# Nanobody design against a Pseudomonadota carrier domain-containing protein

Target, a carrier domain-containing protein from Pseudomonadota: MQYIAERILLFSEKKCSIRKEVRIRIGVPYPVQQDKVEFSVDRYTSGCRVEIEGIDECGFDLYGMDSLQAVNLASNIEPLIERLSGDYDFFWLSGEPYFDEEDEVD

Starting nanobody, numbered sequentially along the chain: QVQLVESGGGLVQAGGSLRLSCAASGSSISDYDMGWYRQAPGKQRELVAVIQINGFKLYADSVEGRSTISSDNAKNTVYLQLSSLKPEDTAVYYCNAKNPFAPPRRTERDYWGQGTQVTVSS

This is the structural model for those sequences.
């Protein structure tokens, strides 16, 4: 996949001290073709893919009214990381926790 | 581990309106793409509307302009407002919660409700 942005973090499984790299990548935005989707598409409707490498390979597309909105929505990776934090701990490359401890309790 | 319960279906005359509700438990709806699908007798299940985890709303051509999907996180509930109803809208309507990411090698986990019948008479 061609991508326009990337964030590299460390992650570990719960109760595990081994940290590995995870890469979150934002794809090049693309026009949505009506024959490729079940929802109504207008002239500028655009998709943008988010991919994760390192934990298990996974990804999904986010859609917006145009390419700018699609990229903006896809680049907001905080909900994605917060969702994954149920199974993993995340850290900056410096080693500091990605979330403050108070935020993770919640 | 999401349980979904639909309500609000029923019999309505053409041109009328209905509001369907999907009450979720076990997890917050904010963690999923929440959607409404429908299946008429003898047809495949088809998309009606989705609200993505980012808030962006997607509608099938068949209901665009006549439907609104919305959510209330405090009540952990997703709604589908249908208006200008037509006999071809007659179907069982299902609520769906979809994991917005899945590895290519893992089964994607979707949660479905039991469905609520909508019948539109002429």
């Amino acid at each position: 996949m061609q991508y326009i942005a990337e964030r590299i973090l460390l992650f570990s499984e719960k109760k595990c001290s081994i940290r590995k790299e995870v890469r979150i990548r934002i794809g090049v935005p693309y026009p949505v073709q009506q024959d490729k989707v079940e929802f109504s598409v207008d002239r500028y409707t655009s998709g943008c893919r988010v991919e994760i490498e390192g934990i298990d390979e996974c990804g999904f597309d986010l859609y917006g009214m145009d390419s700018l909105q699609a990229v903006n929505l896809a680049s907001n990776i905080e909900p994605l990381i917060e969702r994954l934090s149920g199974d993993y701990d995340f850290f900056w490359l410096s080693g500091e926790p990605y979330f403050d401890e108070e935020d993770e309790v919640d | 581990q999401v349980q979904l319960v639909e309500s609000g279906g029923g019999l309505v005359q053409a041109g009328g309106s209905l509001r369907l509700s999907c009450a979720a438990s076990g997890s917050s709806i904010s963690d999923y793409d929440m959607g409404w699908y429908r299946q008429a007798p003898g047809k495949q299940r088809e998309l009606v509307a989705v609200i993505q985890i980012n808030g962006f709303k997607l509608y099938a051509d068949s209901v665009e302009g006549r439907s609104t999907i919305s959510s209330d996180n405090a009540k952990n509930t997703v709604y589908l407002q249908l208006s200008s109803l037509k006999p071809e809208d007659t179907a069982v309507y299902y609520c769906n919660a979809k994991n917005p990411f899945a590895p290519p090698r893992r089964t994607e986990r979707d949660y479905w409700g039991q469905g609520t019948q909508v019948t539109v008479s002429s």

All structures and changes in binding described here are computed predictions, not measurements.

## CDR2 and CDR3 near target Y63 and F60

Trial 1, Q52M/F101Y, is expected to hurt. In the starting design, our first template, CDR2 residue Q52 hydrogen-bonds to the backbone of target Y63, while F101 in CDR3 rests against target F60, L80 and R83. Methionine cannot replace that bond, and tyrosine brings a hydroxyl into a largely nonpolar site. The variant has no reliable pose, and either mutation could be responsible.

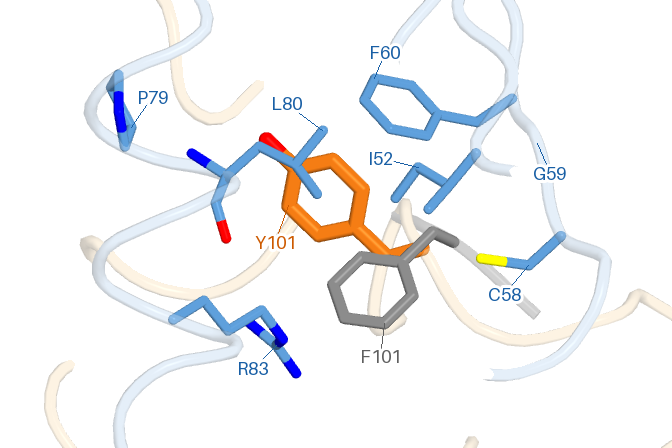
F101Y laid onto the earlier pose, with the old side chain gray, the new one orange and target residues, including F60, L80 and R83, blue. The close-ups each come from a single predicted structure, whose polar contacts are dashed; the text goes by what most predictions agree on, which may be fewer bonds.

In trial 2, F101Q/P103T is expected to make little difference, so the template stays. Glutamine reaches the same target residues as F101. Further along CDR3, T103 keeps the proline's contact with target C58 but not with D56, and binder R106 loses its salt bridge to D56.

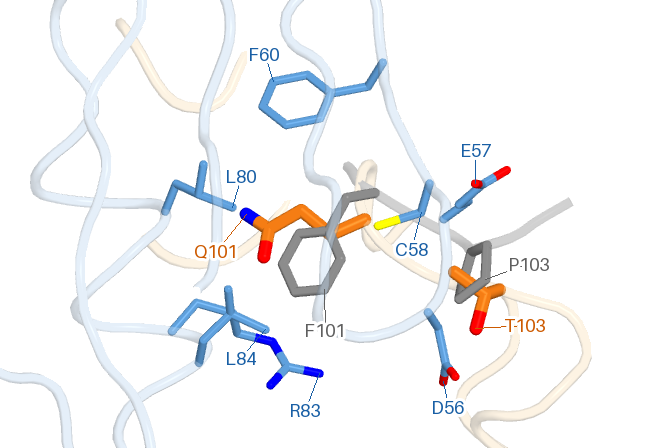
F101Q/P103T with target D56, C58, F60, L80 and R83.

F56I/N99Y, trial 3, is expected to hurt. The ring of F56 in CDR2 covers target Y63, G64, M65 and Q69, whereas N99 in CDR3 only grazes target R83. Losing the flat ring or adding bulk at 99 could each disturb the fit, but the pose is too uncertain to say.

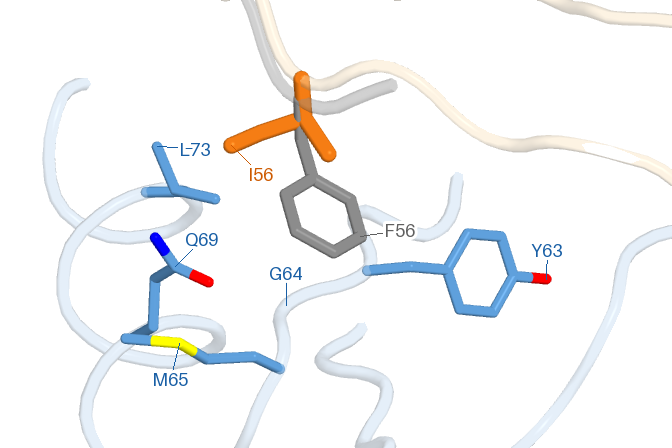
F56I with target Y63, G64, M65 and Q69.

## CDR3 and the helix carrying target R83

Trial 4 tests P100L/P103Q, which is expected to help greatly. Binder P100 hardly reaches target F60, while leucine sits against its ring. Position 103 moves from target D56 and C58 to L84 on the helix. Better nonpolar contact and a loop freed of two prolines may outweigh the costs: binder R106 loses its salt bridge to target D56, and binder E64 comes close to the like-charged target D42. Both mutations enter the template.

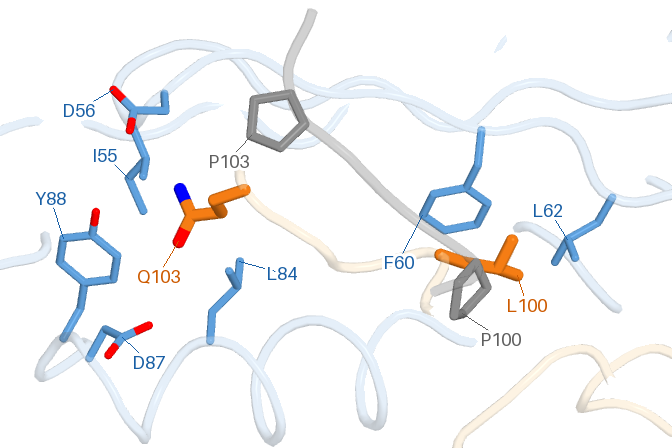
P100L/P103Q, with the old binder laid onto the new pose, near target D56, F60 and L84.

Q52T/F101Y, in trial 5, is expected to hurt badly. Threonine is probably too short to reproduce Q52's hydrogen bond and packing with target Y63, and tyrosine alters a ring that now also touches target P79. No dependable pose emerges. As in trial 1, positions 52 and 101 change together, so their effects cannot be separated.

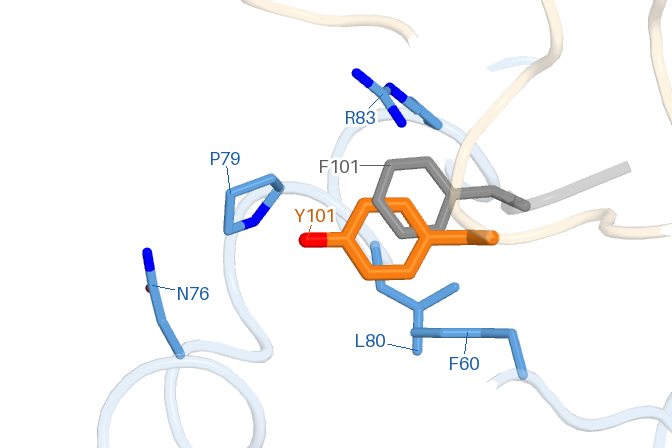
F101Y with target F60, P79, L80 and R83.

Trial 6 makes F101N alone, and it is expected to hurt. Where phenylalanine contacts target F60, P79, L80 and R83, asparagine only brushes R83 and L84. The pose shifts: binder N54 gains a hydrogen bond to the backbone of target L73 and binder L100 meets R83, but binder Q103 leaves L84. Since the longer glutamine was tolerated in trial 2, reach may matter more here than aromaticity.

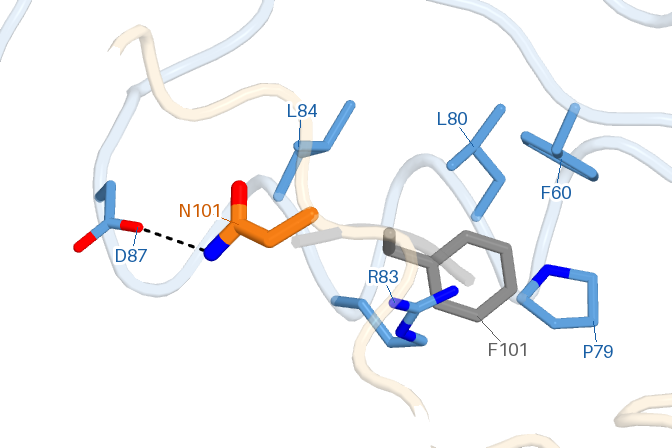
F101N with target F60, P79, L80, R83 and L84.

For trial 7, F56L/N99D/R105K, the expected effect is neutral, and the template is unchanged. Binder N99 has no lasting target contact, whereas aspartate forms a salt bridge with target R83. Against that, L56 keeps target Y63 and G64 but loses M65, and K105 merely touches target D56, with which R105 forms a salt bridge. Binder D31 also stops packing against R83. Gains and losses may cancel.

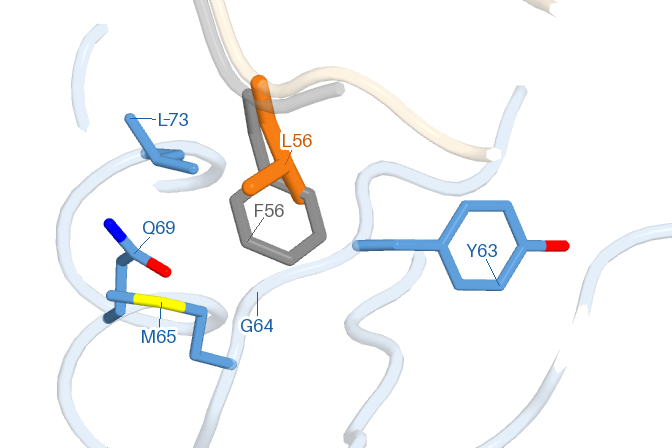
F56L with target Y63, G64 and M65.

The L100V mutation of trial 8 is expected to hurt. Valine still meets target F60, but binder Q103 loses target L84. A shorter side chain that branches next to the backbone may fill the space less well and alter how CDR3 lies.

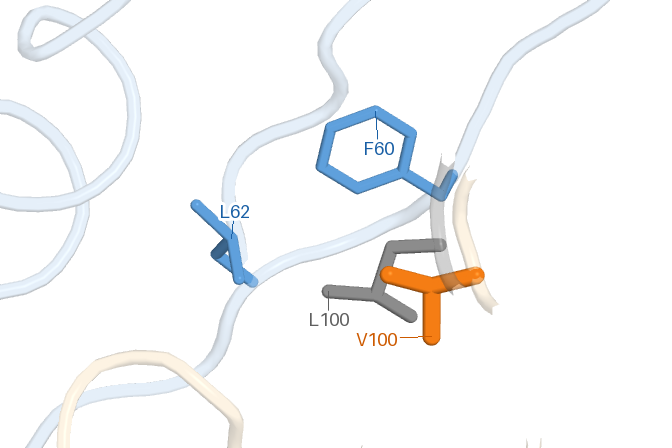
L100V with target F60 and L62.

## CDR2 near target L73 and S40

Trial 9, N54L, is expected to hurt substantially. Binder N54 lies against target L73, and leucine keeps that contact and adds target N76, while binder Q103 again loses target L84. The local contacts do not explain so large a penalty. One possibility is that the CDR2 loop accommodates a bulky nonpolar residue poorly here.

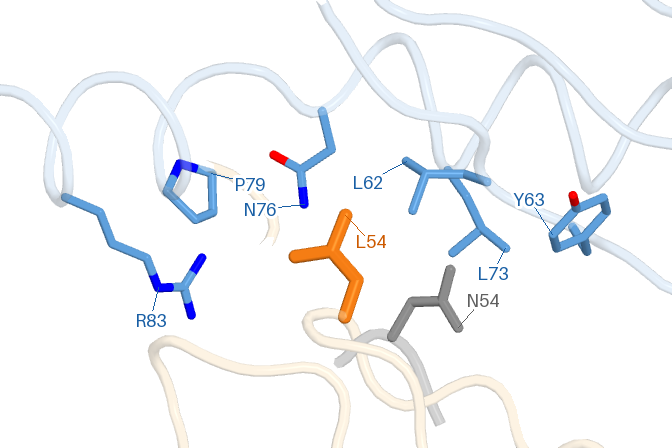
N54L with target L73 and N76.

With Q52V/Y59W, trial 10 is expected to hurt severely, and the binder cannot be placed with confidence. Valine has no polar group to replace Q52's bond to target Y63. Binder Y59 pairs with target S40 through its backbone, which tryptophan could do in principle, although its larger ring might interfere. Neither mutation can be singled out.

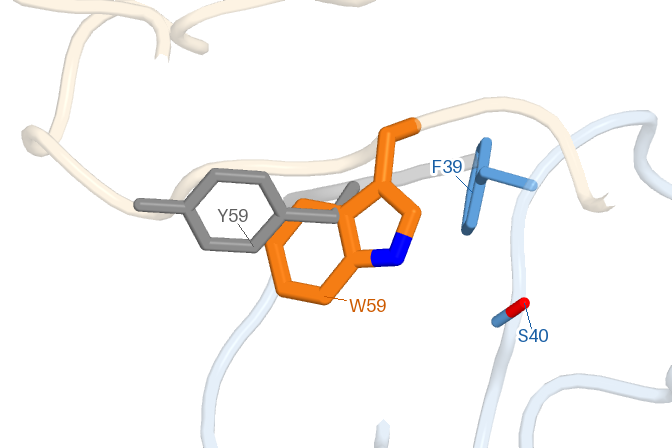
Y59W with target F39 and S40.

## Target R83 and the surfaces on either side

Trial 11 takes N99D by itself and is expected to help. A binder position with no consistent contact gains a salt bridge to target R83, at the price of binder D31's packing against that arginine. Aspartate is nearly the same size as asparagine, so the charge is the likely source of the gain. This also suggests that F56L/R105K offset the benefit in trial 7. N99D joins the template.

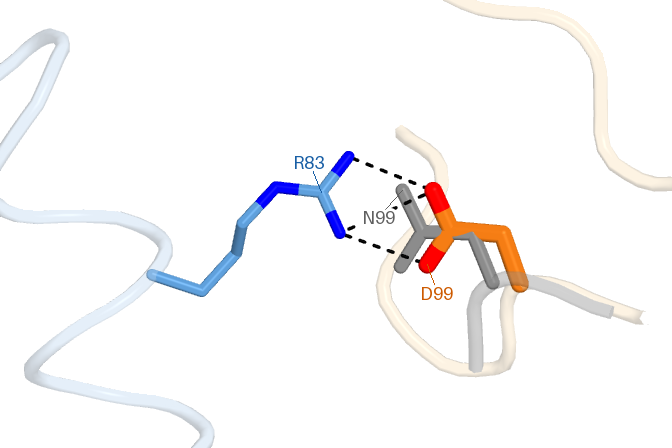
N99D with target R83.

In trial 12, F56P/R105M/R109P is expected to hurt badly. Proline removes the binder ring spanning target Y63, G64, M65 and Q69 and restricts the CDR2 backbone. In CDR3, R105 has no stable contact in this template, and R109 only skims target G59 and F60. The new prolines are plausible causes, but there is no trustworthy pose to confirm it.

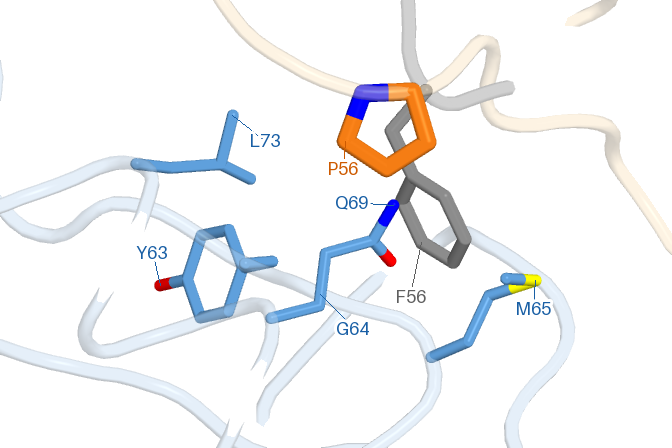
F56P with target Y63, G64, M65 and Q69.

N54G/R105P, trial 13, is expected to help. Glycine gives up most of N54's contact with target L73, while proline turns an idle position into a contact with target D87. Binder Q103 gains target C58, and the backbone of binder P104 hydrogen-bonds to target Y88. Glycine may relax CDR2 and proline may hold CDR3 in a useful shape, though their shares are unknown. Both are carried forward.

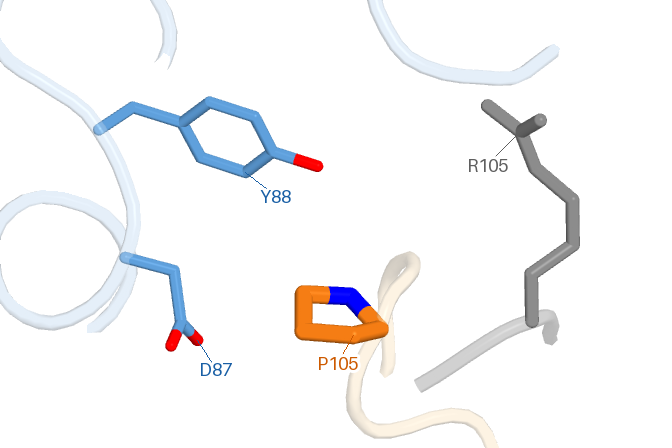
R105P, with the old binder laid onto the new pose, near target D87 and Y88.

Trial 14 combines I29V/D33N/F101L and is expected to help. The CDR1 positions 29 and 33 make no sustained target contact before or after. Unlike phenylalanine, L101 leaves target F60 and P79 and settles against L80, R83 and L84, a helix face that suits an aliphatic side chain. Binder D31 gains packing and a backbone hydrogen bond with R83, and binder I53 meets target L62. Meanwhile, Q103 loses target C58 and L84, and P104 loses its bond to target Y88. The CDR1 mutations may act indirectly, so leucine cannot take sole credit. All three enter the template.

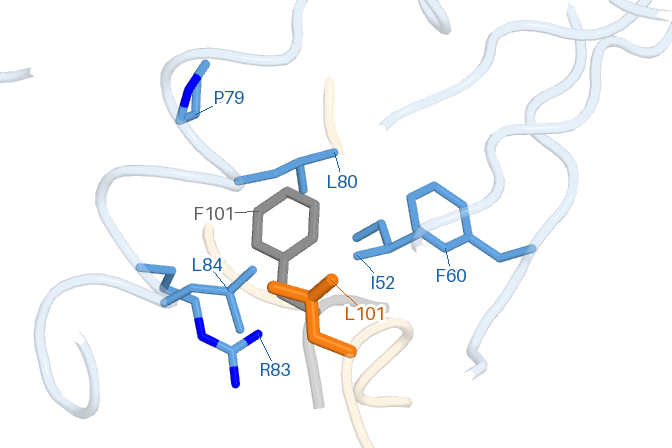
F101L with target F60, P79, L80, R83 and L84.

## Target L62, Y63 and the edges of the CDR3 site

In trial 15, I53V is expected to leave binding about the same and is not kept. The shorter CDR2 side chain nearly loses target L62, while binder R106 regains its salt bridge to target D56. These small changes may balance.

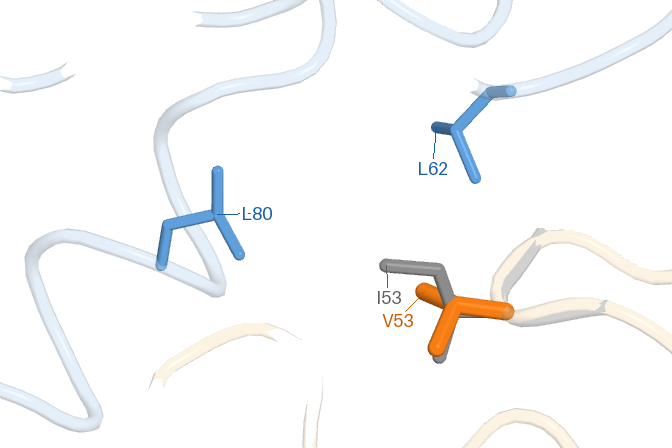
I53V with target L62 and L80.

Trial 16, A102R/Q103I, is expected to have no appreciable effect, and the template stands. Binder A102 has no regular contact, and arginine only grazes target C58. Isoleucine exchanges Q103's contact with target D56 for a nonpolar patch of target I52, I55, C58 and L84. Binder D31 gains a salt bridge to target R83, P104 a backbone hydrogen bond to target Y88, and P105 a contact with target D87. Why these additions bring no predicted gain is unclear.

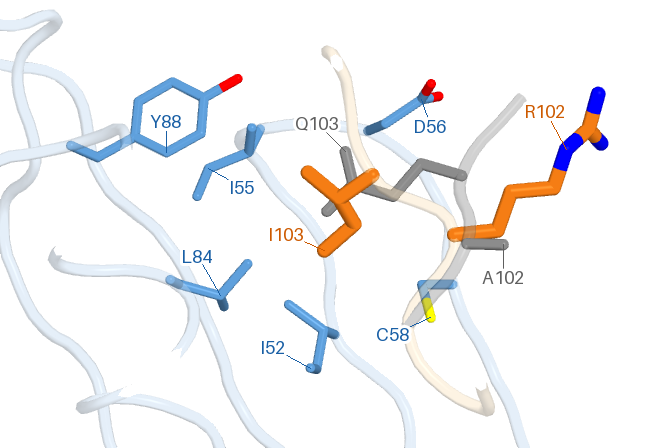
A102R/Q103I with target I52, I55, D56, C58 and L84.

Q52N, in trial 17, is expected to hurt greatly. Asparagine keeps the hydrogen bond to the backbone of target Y63 but loses glutamine's packing against target L62 and Y63. Binder I53 also loses L62, and binder F56 loses target Q69. Making the bond with a shorter side chain probably pulls CDR2 out of its best fit.

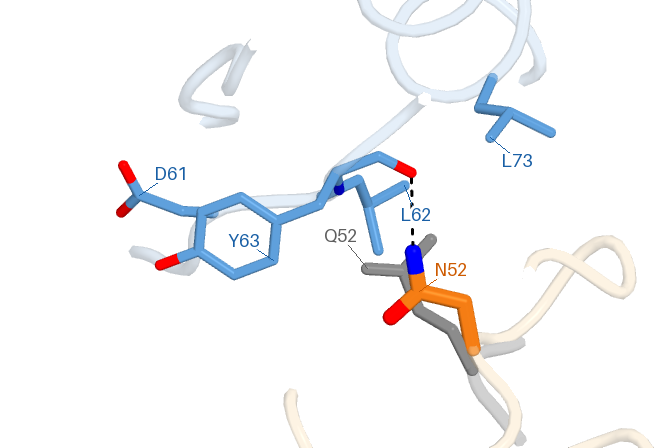
Q52N with target D61, L62, Y63 and L73.

Trial 18, D99L, is expected to hurt sharply. The salt bridge to target R83 gives way to a glancing contact, binder I53 loses target L62, and binder Q103 loses target D56. Together with trial 11, this points to negative charge as what position 99 contributes.

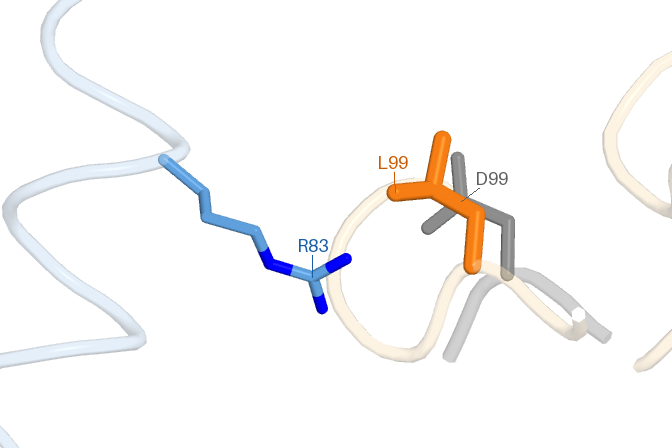
D99L with target R83.

## What the target wants

The best design is the template from trial 14, carrying I29V/D33N/N54G/N99D/P100L/F101L/P103Q/R105P. It has a confidently modelled interface and is expected to bind much better than the start.

Its sequence: QVQLVESGGGLVQAGGSLRLSCAASGSSVSDYNMGWYRQAPGKQRELVAVIQIGGFKLYADSVEGRSTISSDNAKNTVYLQLSSLKPEDTAVYYCNAKDLLAQPPRTERDYWGQGTQVTVSS

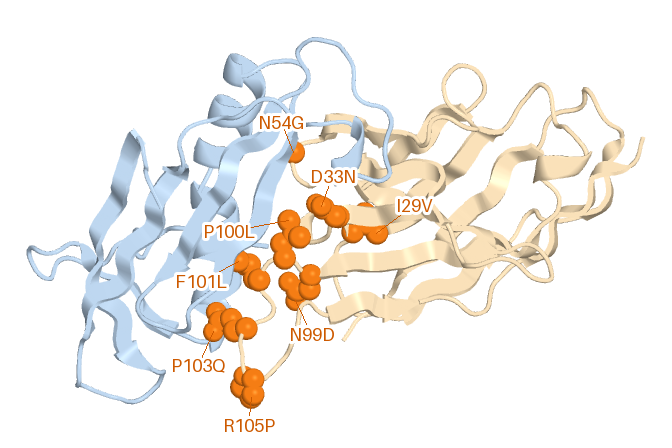
The whole final complex, with the target pale blue, the binder pale orange and side chains that differ from the start as orange spheres.

In CDR3, the predictions favor aspartate at 99 to pair with target R83, and leucine over valine at 100 against target F60. Position 101 appears to need enough reach to cover the helix around target L80 and R83, as leucine does and asparagine does not. Q103 and P105 each arrived in a favorable pair, so their individual value is less certain.

In CDR2, the predictions favor glutamine at 52, which both bonds to and packs against the target strand at L62 and Y63. They support keeping F56 over target Y63 to Q69, although it was never changed alone, and a small residue at 54. Binder L47, L58, Y59, D61 and E64 hold the target loop from E38 to S40 in both the starting and final models, but are largely untested.

The clearest changes to avoid, on these predictions, are shortening Q52 or L100, putting leucine at 54 and removing the charge at 99. Extra contacts alone do not ensure better predicted binding.